Interviewer: The target is an ACB domain-containing protein from a eukaryote, possibly a single domain of it.

Target sequence: MPKTFEEAAAAIKDWNPTNQPSNDDKLTIYALYKQATVGDNNTPRPGMFDLTGKAKHDAWTAKKGLSQEDAKAAYVAEVERQMSVYQ

Starting antibody Fv: VH: EVQLVESGGGLVQPGRSLKLSCLASGSTFSNFNVKWIRQAPGKGLEWVASINHDGSEIYYADTVKGRFTISRDNARNTLYLQMTSLRSEDTALYYCAAVDAASIFDQEEFWGPGTVVTVSS VL: EIVLTQSPTTMAASPGEKVTLNCLASSSVNYLTWYQQKSGASPKLWIYGAKAHASGVPNRFSGSGSGTSYSLAISSMEAEDVATYYCLHDGPDSHQTFGAGTKLELK

Structure prediction before any mutation:
């Protein structure tokens, strides 16, 4: 069970559950990781043909104002939640 | 299986007009975001224009803005490019390309074979 | 507006060699797309989201990079990999910007 942000990120890298996470849950993990490592999203929004990039961008933007410290804690909690839900 | 087929290309004089069509089959065209991409002989790819699935968002490259109009008829599964005031630098193979707007994580992109436009005196 | 600079312009590789193609963005982007175009054919979506494989892309291809610097690598060149590769950014005005392409040939 990961206890630090770095442990949680490493755990996600090798995580391959048989029951794959929903699109929303994939986006939540991504958004919290970006908010934790970079902070607020100040990048341009991708266009209508980069569907993955647009969804990821919008999920990260929705985390605006969450401190990097709080985003790290939320990331750890979300990794724990998803690993308990998805086998 | 999704197929895109362009038509309407040809040889025209500078200053004239052409209308290109792209007919889609094999899926629901009204779900697609669609674009025109062109490639001059021996050159790279250049974006021309885009239109989203319901026509509410339309964008043009600066090089064609004011001269070209992208449109779609979802009932006929057809994308259009109305080209006016054609110039020699518009000479290219014109592709239509599409993505299913609902496919976020398993992106597929469909391309037609293109239609040739030659603008020459 | 984003300018994408691809290098090298042309490259030759022998079968089995590692190949790396570069795409430099004029300012930071989050996601980059790669296309493969074989002579006489339409472009194919190859890599999206900087590193995700489109359908049918062999495992020997890998995309990497972040910010302004992106790469497409082939771990072991094969004859079927002969093509021109384009990077693309689909930006906030829904303007698409292509790099000029890297032509990959057999040596």
């Amino acid at each position: 069970m990961p206890k630090t942000f770095e442990e949680a990120a490493a755990a996600i890298k090798d995580w391959n559950p048989t029951n794959q996470p929903s699109n929303d849950d994939k986006l939540t993990i991504y958004a919290l990781y970006k908010q934790a490592t970079v902070g607020d999203n100040n990048t341009p929004r991708p266009g209508m043909f980069d569907l993955t990039g647009k969804a990821k961008h919008d999920a990260w933007t929705a985390k605006k104002g969450l401190s990097q410290e709080d985003a790290k804690a939320a990331y750890v909690a979300e990794v724990e939640r998803q690993m308990s839900v998805y086998q | 299986e999704v197929q895109l087929v362009e038509s309407g290309g040809g040889l025209v004089q500078p200053g004239r007009s052409l209308k290109l069509s792209c007919l889609a089959s094999g899926s629901t065209f009204s779900n697609f975001n669609v674009k025109w991409i062109r490639q001059a002989p021996g050159k790279g790819l250049e974006w021309v224009a885009s239109i989203n699935h319901d026509g509410s968002e339309i964008y043009y490259a600066d090089t064609v803005k004011g001269r070209f109009t992208i449109s779609r008829d979802n009932a006929r599964n057809t994308l259009y490019l109305q080209m006016t005031s054609l110039r020699s630098e518009d000479t290219a193979l014109y592709y239509c390309a599409a993505v299913d707007a609902a496919s976020i994580f398993d992106q597929e992109e469909f391309w037609g074979p293109g239609t040739v436009v030659t603008v020459s005196s | 507006e984003i300018v994408l600079t691809q290098s090298p312009t042309t490259m030759a590789a022998s079968p089995g060699e590692k190949v790396t193609l570069n795409c430099l963005a004029s300012s930071s982007v989050n996601y980059l797309t790669w296309y493969q175009q074989k002579s006489g054919a339409s472009p194919k979506l190859w890599i999206y989201g900087a590193k995700a494989h489109a359908s049918g892309v062999p495992n020997r291809f890998s995309g990497s990079g972040s910010g302004t610097s992106y790469s497409l690598a082939i771990s072991s060149m094969e004859a079927e990999d002969v093509a021109t590769y384009y990077c693309l950014h689909d930006g906030p005005d829904s303007h698409q910007t292509f790099g000029a392409g890297t032509k990959l040939e057999l040596k």

All structures and binding outcomes here come from prediction, and none from laboratory measurement.

Numbering each chain sequentially, what does the variant heavy p.Ser50Tyr / light p.Asp90Val do?

Designer: Computed binding goes down sharply, so the starting design remains the template. There, heavy Ser50 touches target Met48 and Phe49, while light Asp90 in CDR-L3 hydrogen-bonds to the backbone of target Gly47, Phe49 and Asp50. Valine's side chain cannot form hydrogen bonds, and tyrosine may crowd the loop, but the variant has no reliable pose to confirm either idea.

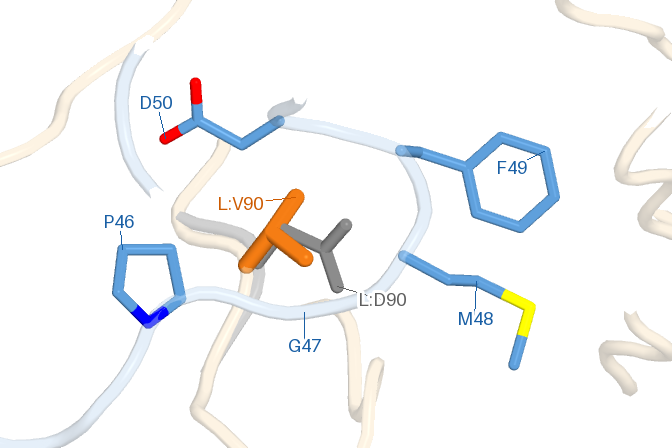
Light p.Asp90Val laid onto the template's pose by target Pro46 to Asp50, with the old side chain gray, the new orange and the target blue. Throughout, dashed lines are the polar contacts of just the one model drawn; the discussion ignores those that don't recur across predictions.

Interviewer: What about heavy p.Ser50Thr / light p.Asp90Asn / light p.Gly91Tyr?

Designer: It is predicted to bind worse, and its placement is uncertain. Asparagine removes the charge at light 90, and tyrosine replaces a flexible glycine whose backbone bonds to target Gly47. Either could unsettle the grip on that loop, as could the branched threonine at heavy 50.

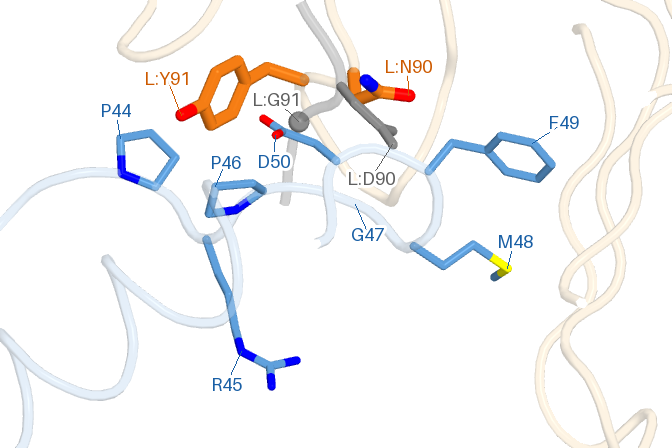
Light p.Asp90Asn / light p.Gly91Tyr beside target Pro44 to Asp50.

Interviewer: And light p.Pro92Glu / light p.Gln96Tyr?

Designer: Computed binding is about the same, and the template stays. Light Pro92 rests against target Pro44, whereas glutamate makes a salt bridge and a backbone hydrogen bond with target Arg45. Tyrosine at light 96 meets target Phe49 more fully than glutamine. These added contacts bring no net gain, for reasons that aren't evident.

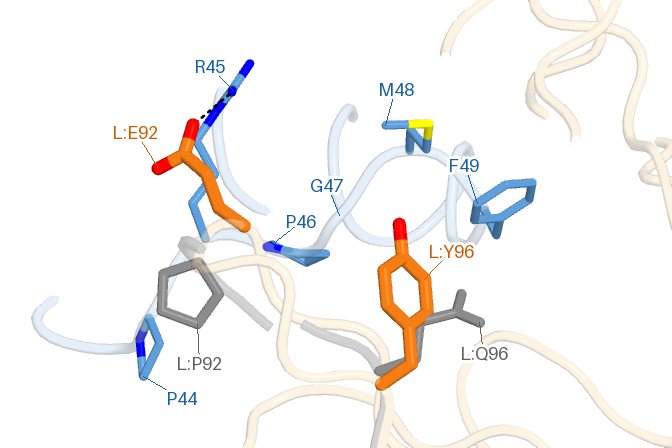
Light p.Pro92Glu / light p.Gln96Tyr with target Pro44 to Phe49.

Interviewer: How does heavy p.Asn33Gln / heavy p.Asp100Glu / light p.Tyr31Gly fare?

Designer: It is an equivalent predicted binder and isn't kept. Heavy 33 in CDR-H1 still touches target Met48 and Phe49 but loses its hydrogen bond to the Met48 backbone. Heavy 100 only grazes target Leu51 either way. Glycine at light 31 in CDR-L1 gives up the tyrosine's contacts with target Asp50, Gly53 and Lys56, which suggests that ring contributes little.

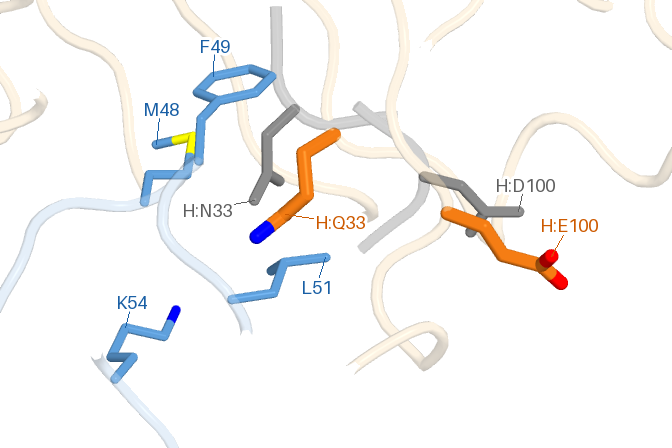
Heavy p.Asn33Gln / heavy p.Asp100Glu near target Met48, Phe49 and Leu51.

Interviewer: What happens with heavy p.Ser50Asp / heavy p.Phe105Tyr?

Designer: Predicted binding holds level, so neither carries forward. Heavy Phe105 in CDR-H3 lies against target Asn23, Lys26, Leu27 and Thr52, a helical patch. Tyrosine preserves the ring and all those contacts except Leu27. Aspartate at heavy 50 keeps target Met48 but loses Phe49, while light Asp90 and Ser94 gain contact with target Asp50 and Met48, respectively.

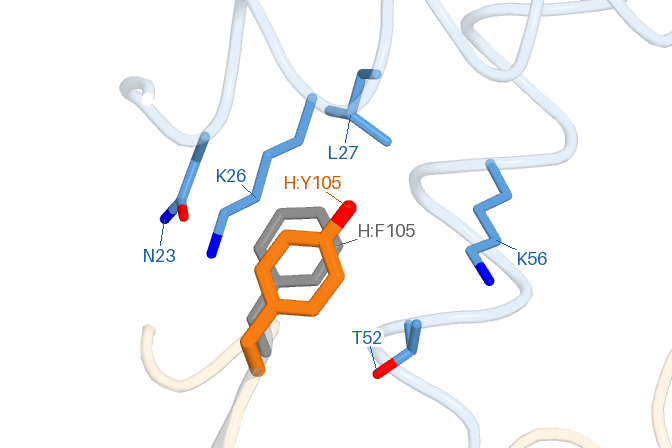
Heavy p.Phe105Tyr with target Asn23, Lys26, Leu27 and Thr52.

Interviewer: And heavy p.Val99Thr / light p.Asp90His?

Designer: That is a far poorer predicted binder, with no dependable pose. Heavy Val99 in CDR-H3 sits against target Phe49 and Leu51, nonpolar surroundings that may suit a hydroxyl badly. Histidine also removes the carboxylate at light 90, which is well suited to accepting backbone hydrogen bonds. Either mutation could be responsible.

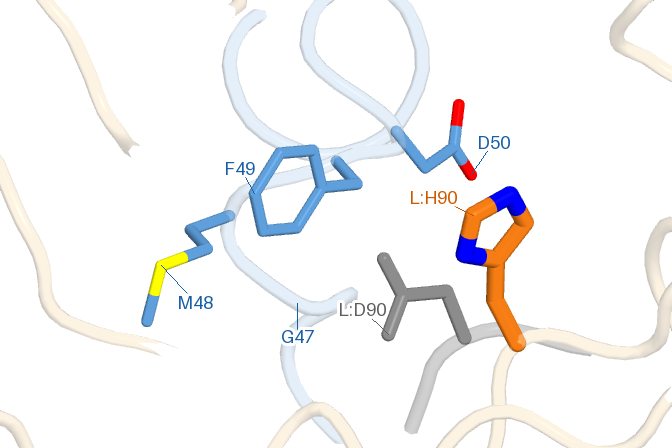
Light p.Asp90His beside target Gly47 to Asp50.

Interviewer: What comes of heavy p.Tyr59His / heavy p.Phe105Leu?

Designer: Computed binding goes down. In the template, heavy Tyr59 in CDR-H2 leans on target Met48, and heavy Phe105 covers the helical patch. Both replacements are smaller and may cover less surface, though the pose is too uncertain to tell.

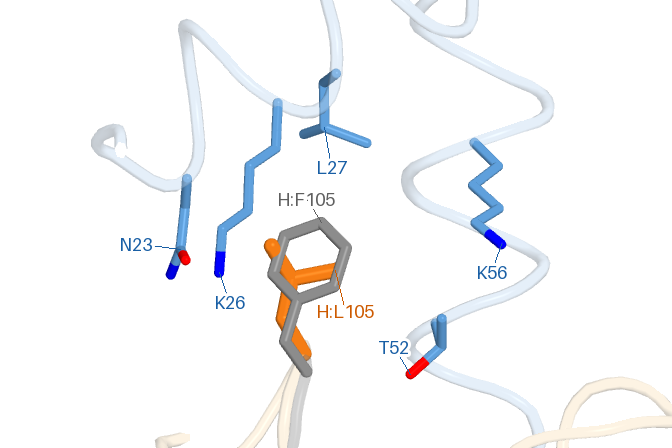
Heavy p.Phe105Leu with target Asn23, Lys26, Leu27 and Thr52.

Interviewer: Take heavy p.Tyr59Phe / heavy p.Phe105Leu / light p.Tyr31Pro.

Designer: It is predicted to bind worse, also without a trustworthy pose. Heavy 59 keeps a six-membered ring this time, so suspicion falls on the recurring leucine at heavy 105. Still, the missing hydroxyl could matter, and proline could distort CDR-L1 near target Asp50.

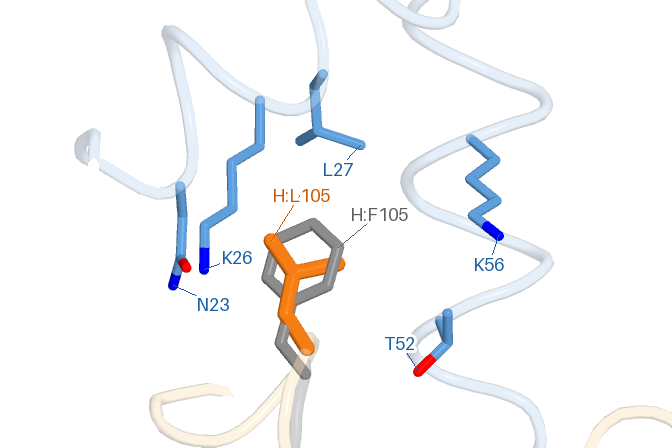
Heavy p.Phe105Leu facing target Asn23, Lys26, Leu27 and Thr52.

Interviewer: What about heavy p.Val34Ile / light p.Asp90Glu?

Designer: Computed binding goes up, and this variant becomes the template. Glutamate keeps the carboxylate and extends its reach. It still touches target Gly47 and Phe49 and bonds to the backbone of Phe49 and Asp50, now adding Met48. The backbone bonds from light 90 and 91 to target Gly47 disappear, as does light Tyr31's contact with target Gly53. Heavy 34 only brushes target Phe49 before and after, so glutamate is the likelier cause, though it isn't isolated.

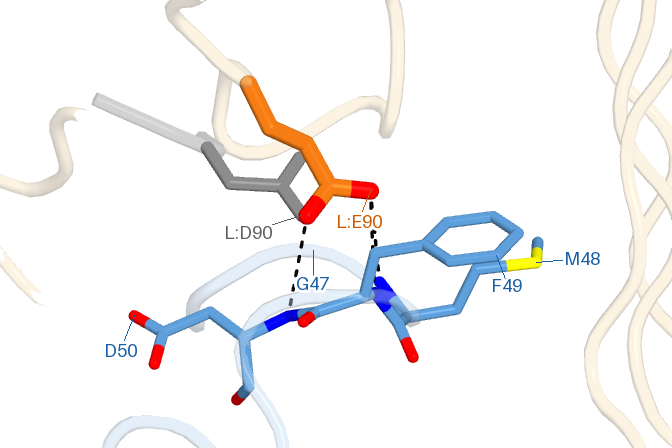
Light p.Asp90Glu with target Gly47, Met48, Phe49 and Asp50.

Interviewer: On that template, what does heavy p.Asn52Asp / light p.Tyr31Ser do?

Designer: Predicted binding scarcely moves, and the template stands. Heavy 52 in CDR-H2 touches target Met48 with either side chain. Light Tyr31 here bonds to the backbone of target Phe49 and lies against Asp50, while serine merely skims Asp50. Heavy Ile104 gains a backbone-to-backbone bond with target Thr52. Again the tyrosine seems dispensable.

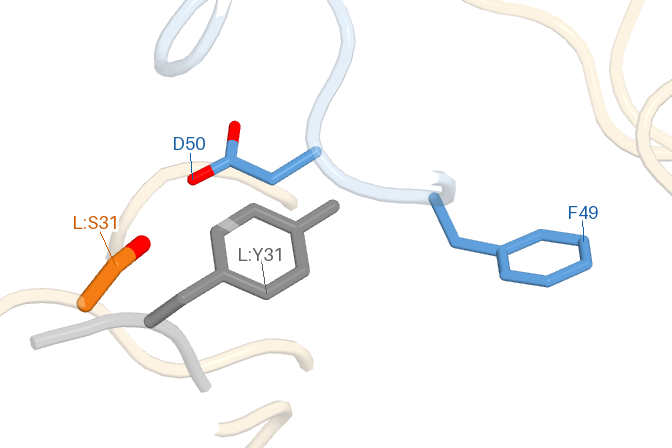
Light p.Tyr31Ser near target Phe49 and Asp50.

Interviewer: And heavy p.Tyr59Phe / heavy p.Phe105Val?

Designer: This is a poorer predicted binder. Phenylalanine at heavy 59 still meets target Met48, but valine at heavy 105 reaches only target Asn23, losing Lys26, Leu27 and Thr52. I infer that the patch favors a broad aromatic ring, which fits both the tolerated tyrosine and the declines with leucine.

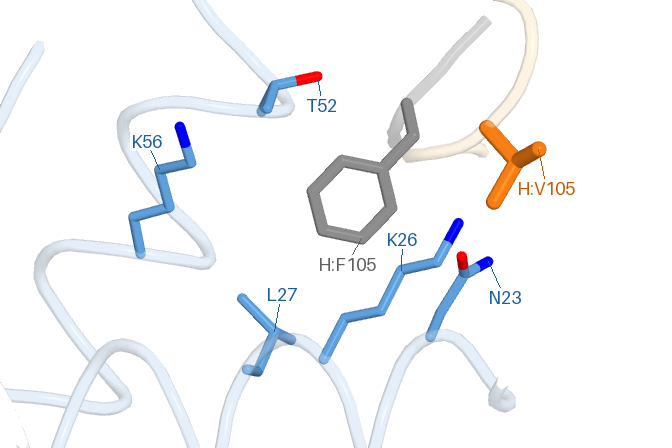
Heavy p.Phe105Val with target Asn23, Lys26, Leu27 and Thr52.

Interviewer: How about heavy p.Ser50Trp / heavy p.Phe105Leu / light p.Ser94Trp?

Designer: Computed binding drops steeply, and no pose is convincing. Both serines touch target Met48 in the template, and light Ser94 in CDR-L3 also bonds to its backbone. Tryptophans there probably leave the methionine too little room, on top of losing the ring at heavy 105.

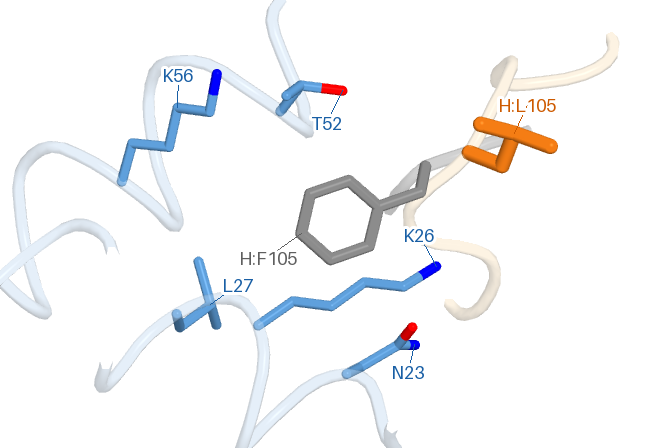
Heavy p.Phe105Leu laid onto the template's pose by target Asn23, Lys26, Leu27 and Thr52.

Interviewer: What does heavy p.Ile104Lys / heavy p.Gln107Ile / light p.Pro92Ser give?

Designer: A better predicted binder, which takes over as the template. In CDR-H3, lysine at heavy 104 gives up isoleucine's contact with target Leu51 but forms a salt bridge with target Asp24, keeping the Ala55 contact and its own backbone bond to Thr52. Isoleucine at heavy 107 loses glutamine's bonds to the backbone of target Phe49, Leu51 and Thr52, yet offers Leu51 a nonpolar partner. Light Ser92 only skirts target Pro44 to Gly47. The charge pair and hydrophobic contact plausibly help, but their shares are unknown.

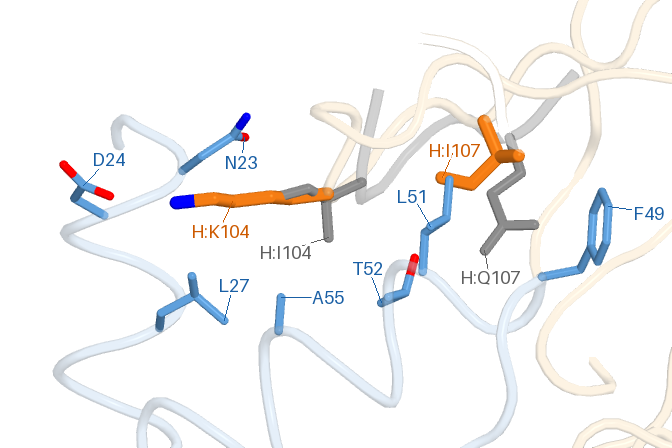
Heavy p.Ile104Lys / heavy p.Gln107Ile with target Asp24, Leu51, Thr52 and Ala55.

Interviewer: And light p.Tyr31Lys / light p.Leu32Ile?

Designer: It is predicted to bind better, and both mutations enter the template. Light Tyr31 simply lies against target Asp50, whereas lysine keeps that contact and adds a salt bridge. Light 32 has no consistent target contact with either residue. Charge pairing, which glycine and serine cannot supply, is the likely explanation, though an indirect effect from light Ile32 remains possible.

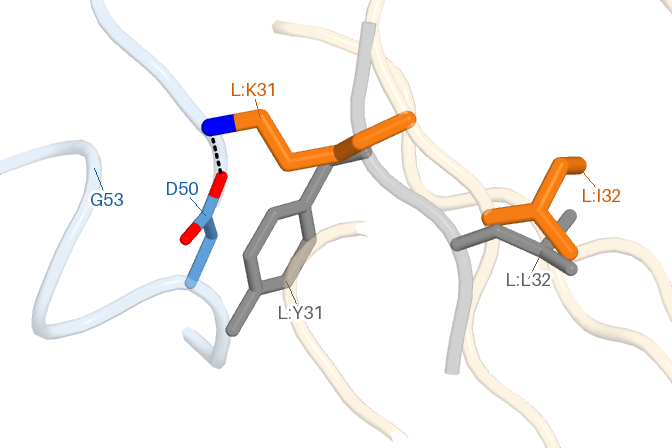
Light p.Tyr31Lys / light p.Leu32Ile near target Asp50 and Gly53.

Interviewer: What happens with heavy p.Asn33His / light p.Gly91Ser?

Designer: Computed binding is essentially unchanged, so the template stays. Histidine touches target Met48 and Phe49 as asparagine does, without the hydrogen bond to the Met48 backbone. Light 91 is only marginally in contact with target Gly47 by now, which may be why serine is tolerated.

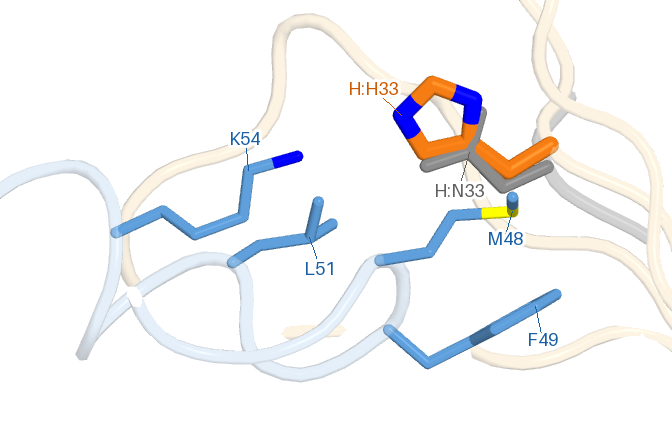
Heavy p.Asn33His by target Met48, Phe49, Leu51 and Lys54.

Interviewer: And heavy p.Asn33His / heavy p.Ile34Ala?

Designer: It is predicted to bind about equally well and is set aside. Histidine behaves as before, and heavy 34 just grazes target Phe49 even as alanine. Size seems to matter little there, supporting light Glu90 as the source of the earlier gain.

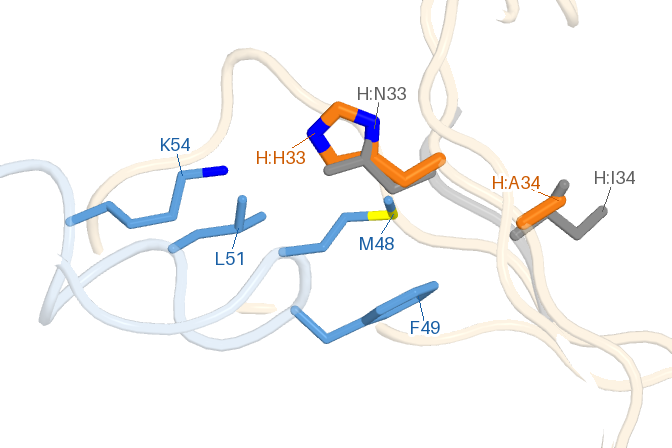
Heavy p.Asn33His / heavy p.Ile34Ala near target Met48 and Phe49.

Interviewer: What about heavy p.Asn33His / light p.Asn30Thr?

Designer: Predicted binding stays comparable, and the template is retained. Light Asn30, which bonds to target Thr43 in the starting design, has no lasting contact in this template, nor does threonine. Both heavy 33 and light Glu90 lose their bonds to the backbone of target Met48, apparently at little cost.

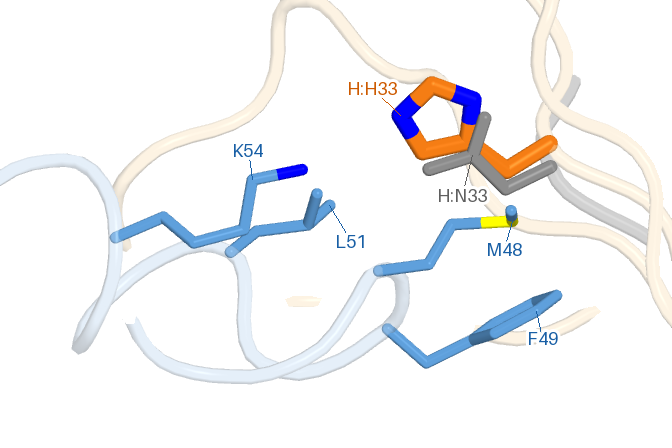
Heavy p.Asn33His beside target Met48 and Phe49.

Interviewer: And heavy p.Asn33His / heavy p.Ser103Arg?

Designer: Computed binding shows no real change, and the variant isn't adopted. Histidine again keeps its contacts with target Met48 and Phe49 without the hydrogen bond. Heavy 103 hardly reaches target Leu51 as serine or arginine, and the added charge finds no acidic partner on the target.

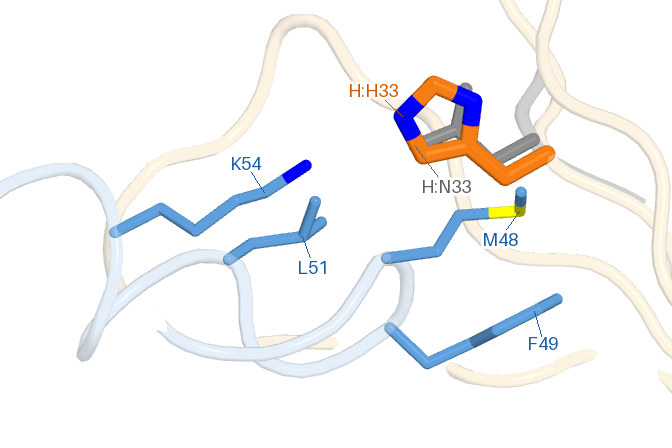
Heavy p.Asn33His with target Met48, Phe49 and Leu51.

Interviewer: Which design comes out best overall?

Designer: The one carrying heavy p.Val34Ile / p.Ile104Lys / p.Gln107Ile and light p.Tyr31Lys / p.Leu32Ile / p.Asp90Glu / p.Pro92Ser. It is predicted to bind far better than the starting design, with moderate confidence in the modelled interface.

Final sequence: VH: EVQLVESGGGLVQPGRSLKLSCLASGSTFSNFNIKWIRQAPGKGLEWVASINHDGSEIYYADTVKGRFTISRDNARNTLYLQMTSLRSEDTALYYCAAVDAASKFDIEEFWGPGTVVTVSS VL: EIVLTQSPTTMAASPGEKVTLNCLASSSVNKITWYQQKSGASPKLWIYGAKAHASGVPNRFSGSGSGTSYSLAISSMEAEDVATYYCLHEGSDSHQTFGAGTKLELK

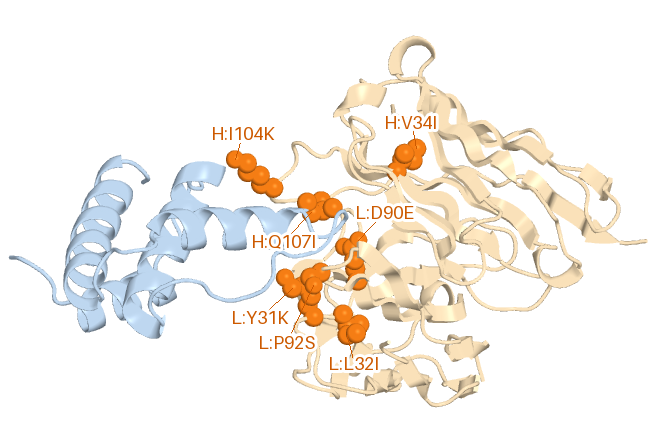
The whole final complex, with the target pale blue, the binder pale orange and side chains that differ from the start as orange spheres.

Interviewer: What does this target want from a binder?

Designer: The predictions favor a hold on the target's Gly47 to Asp50 loop and the neighboring helices, though every lesson is inferred from combined mutations. For the loop's backbone, they favor a carboxylate at light 90, preferably glutamate. Target Met48 and Phe49 sit among heavy Asn33, Lys35, Ser50, Asn52, Tyr59 and Val99 and light Ser94, with heavy 33 and 52 tolerating other polar residues.

They also favor nonpolar side chains at heavy 99 and 107 against target Leu51, and an aromatic ring at heavy 105 for the patch around target Lys26 and Thr52. Positive charge appears useful where it meets an acid, as heavy Lys104 does with target Asp24 and light Lys31 with target Asp50.

They argue against losing the acid at light 90, shrinking heavy 105 to an aliphatic residue, or crowding target Met48 with large rings at heavy 50 or light 94.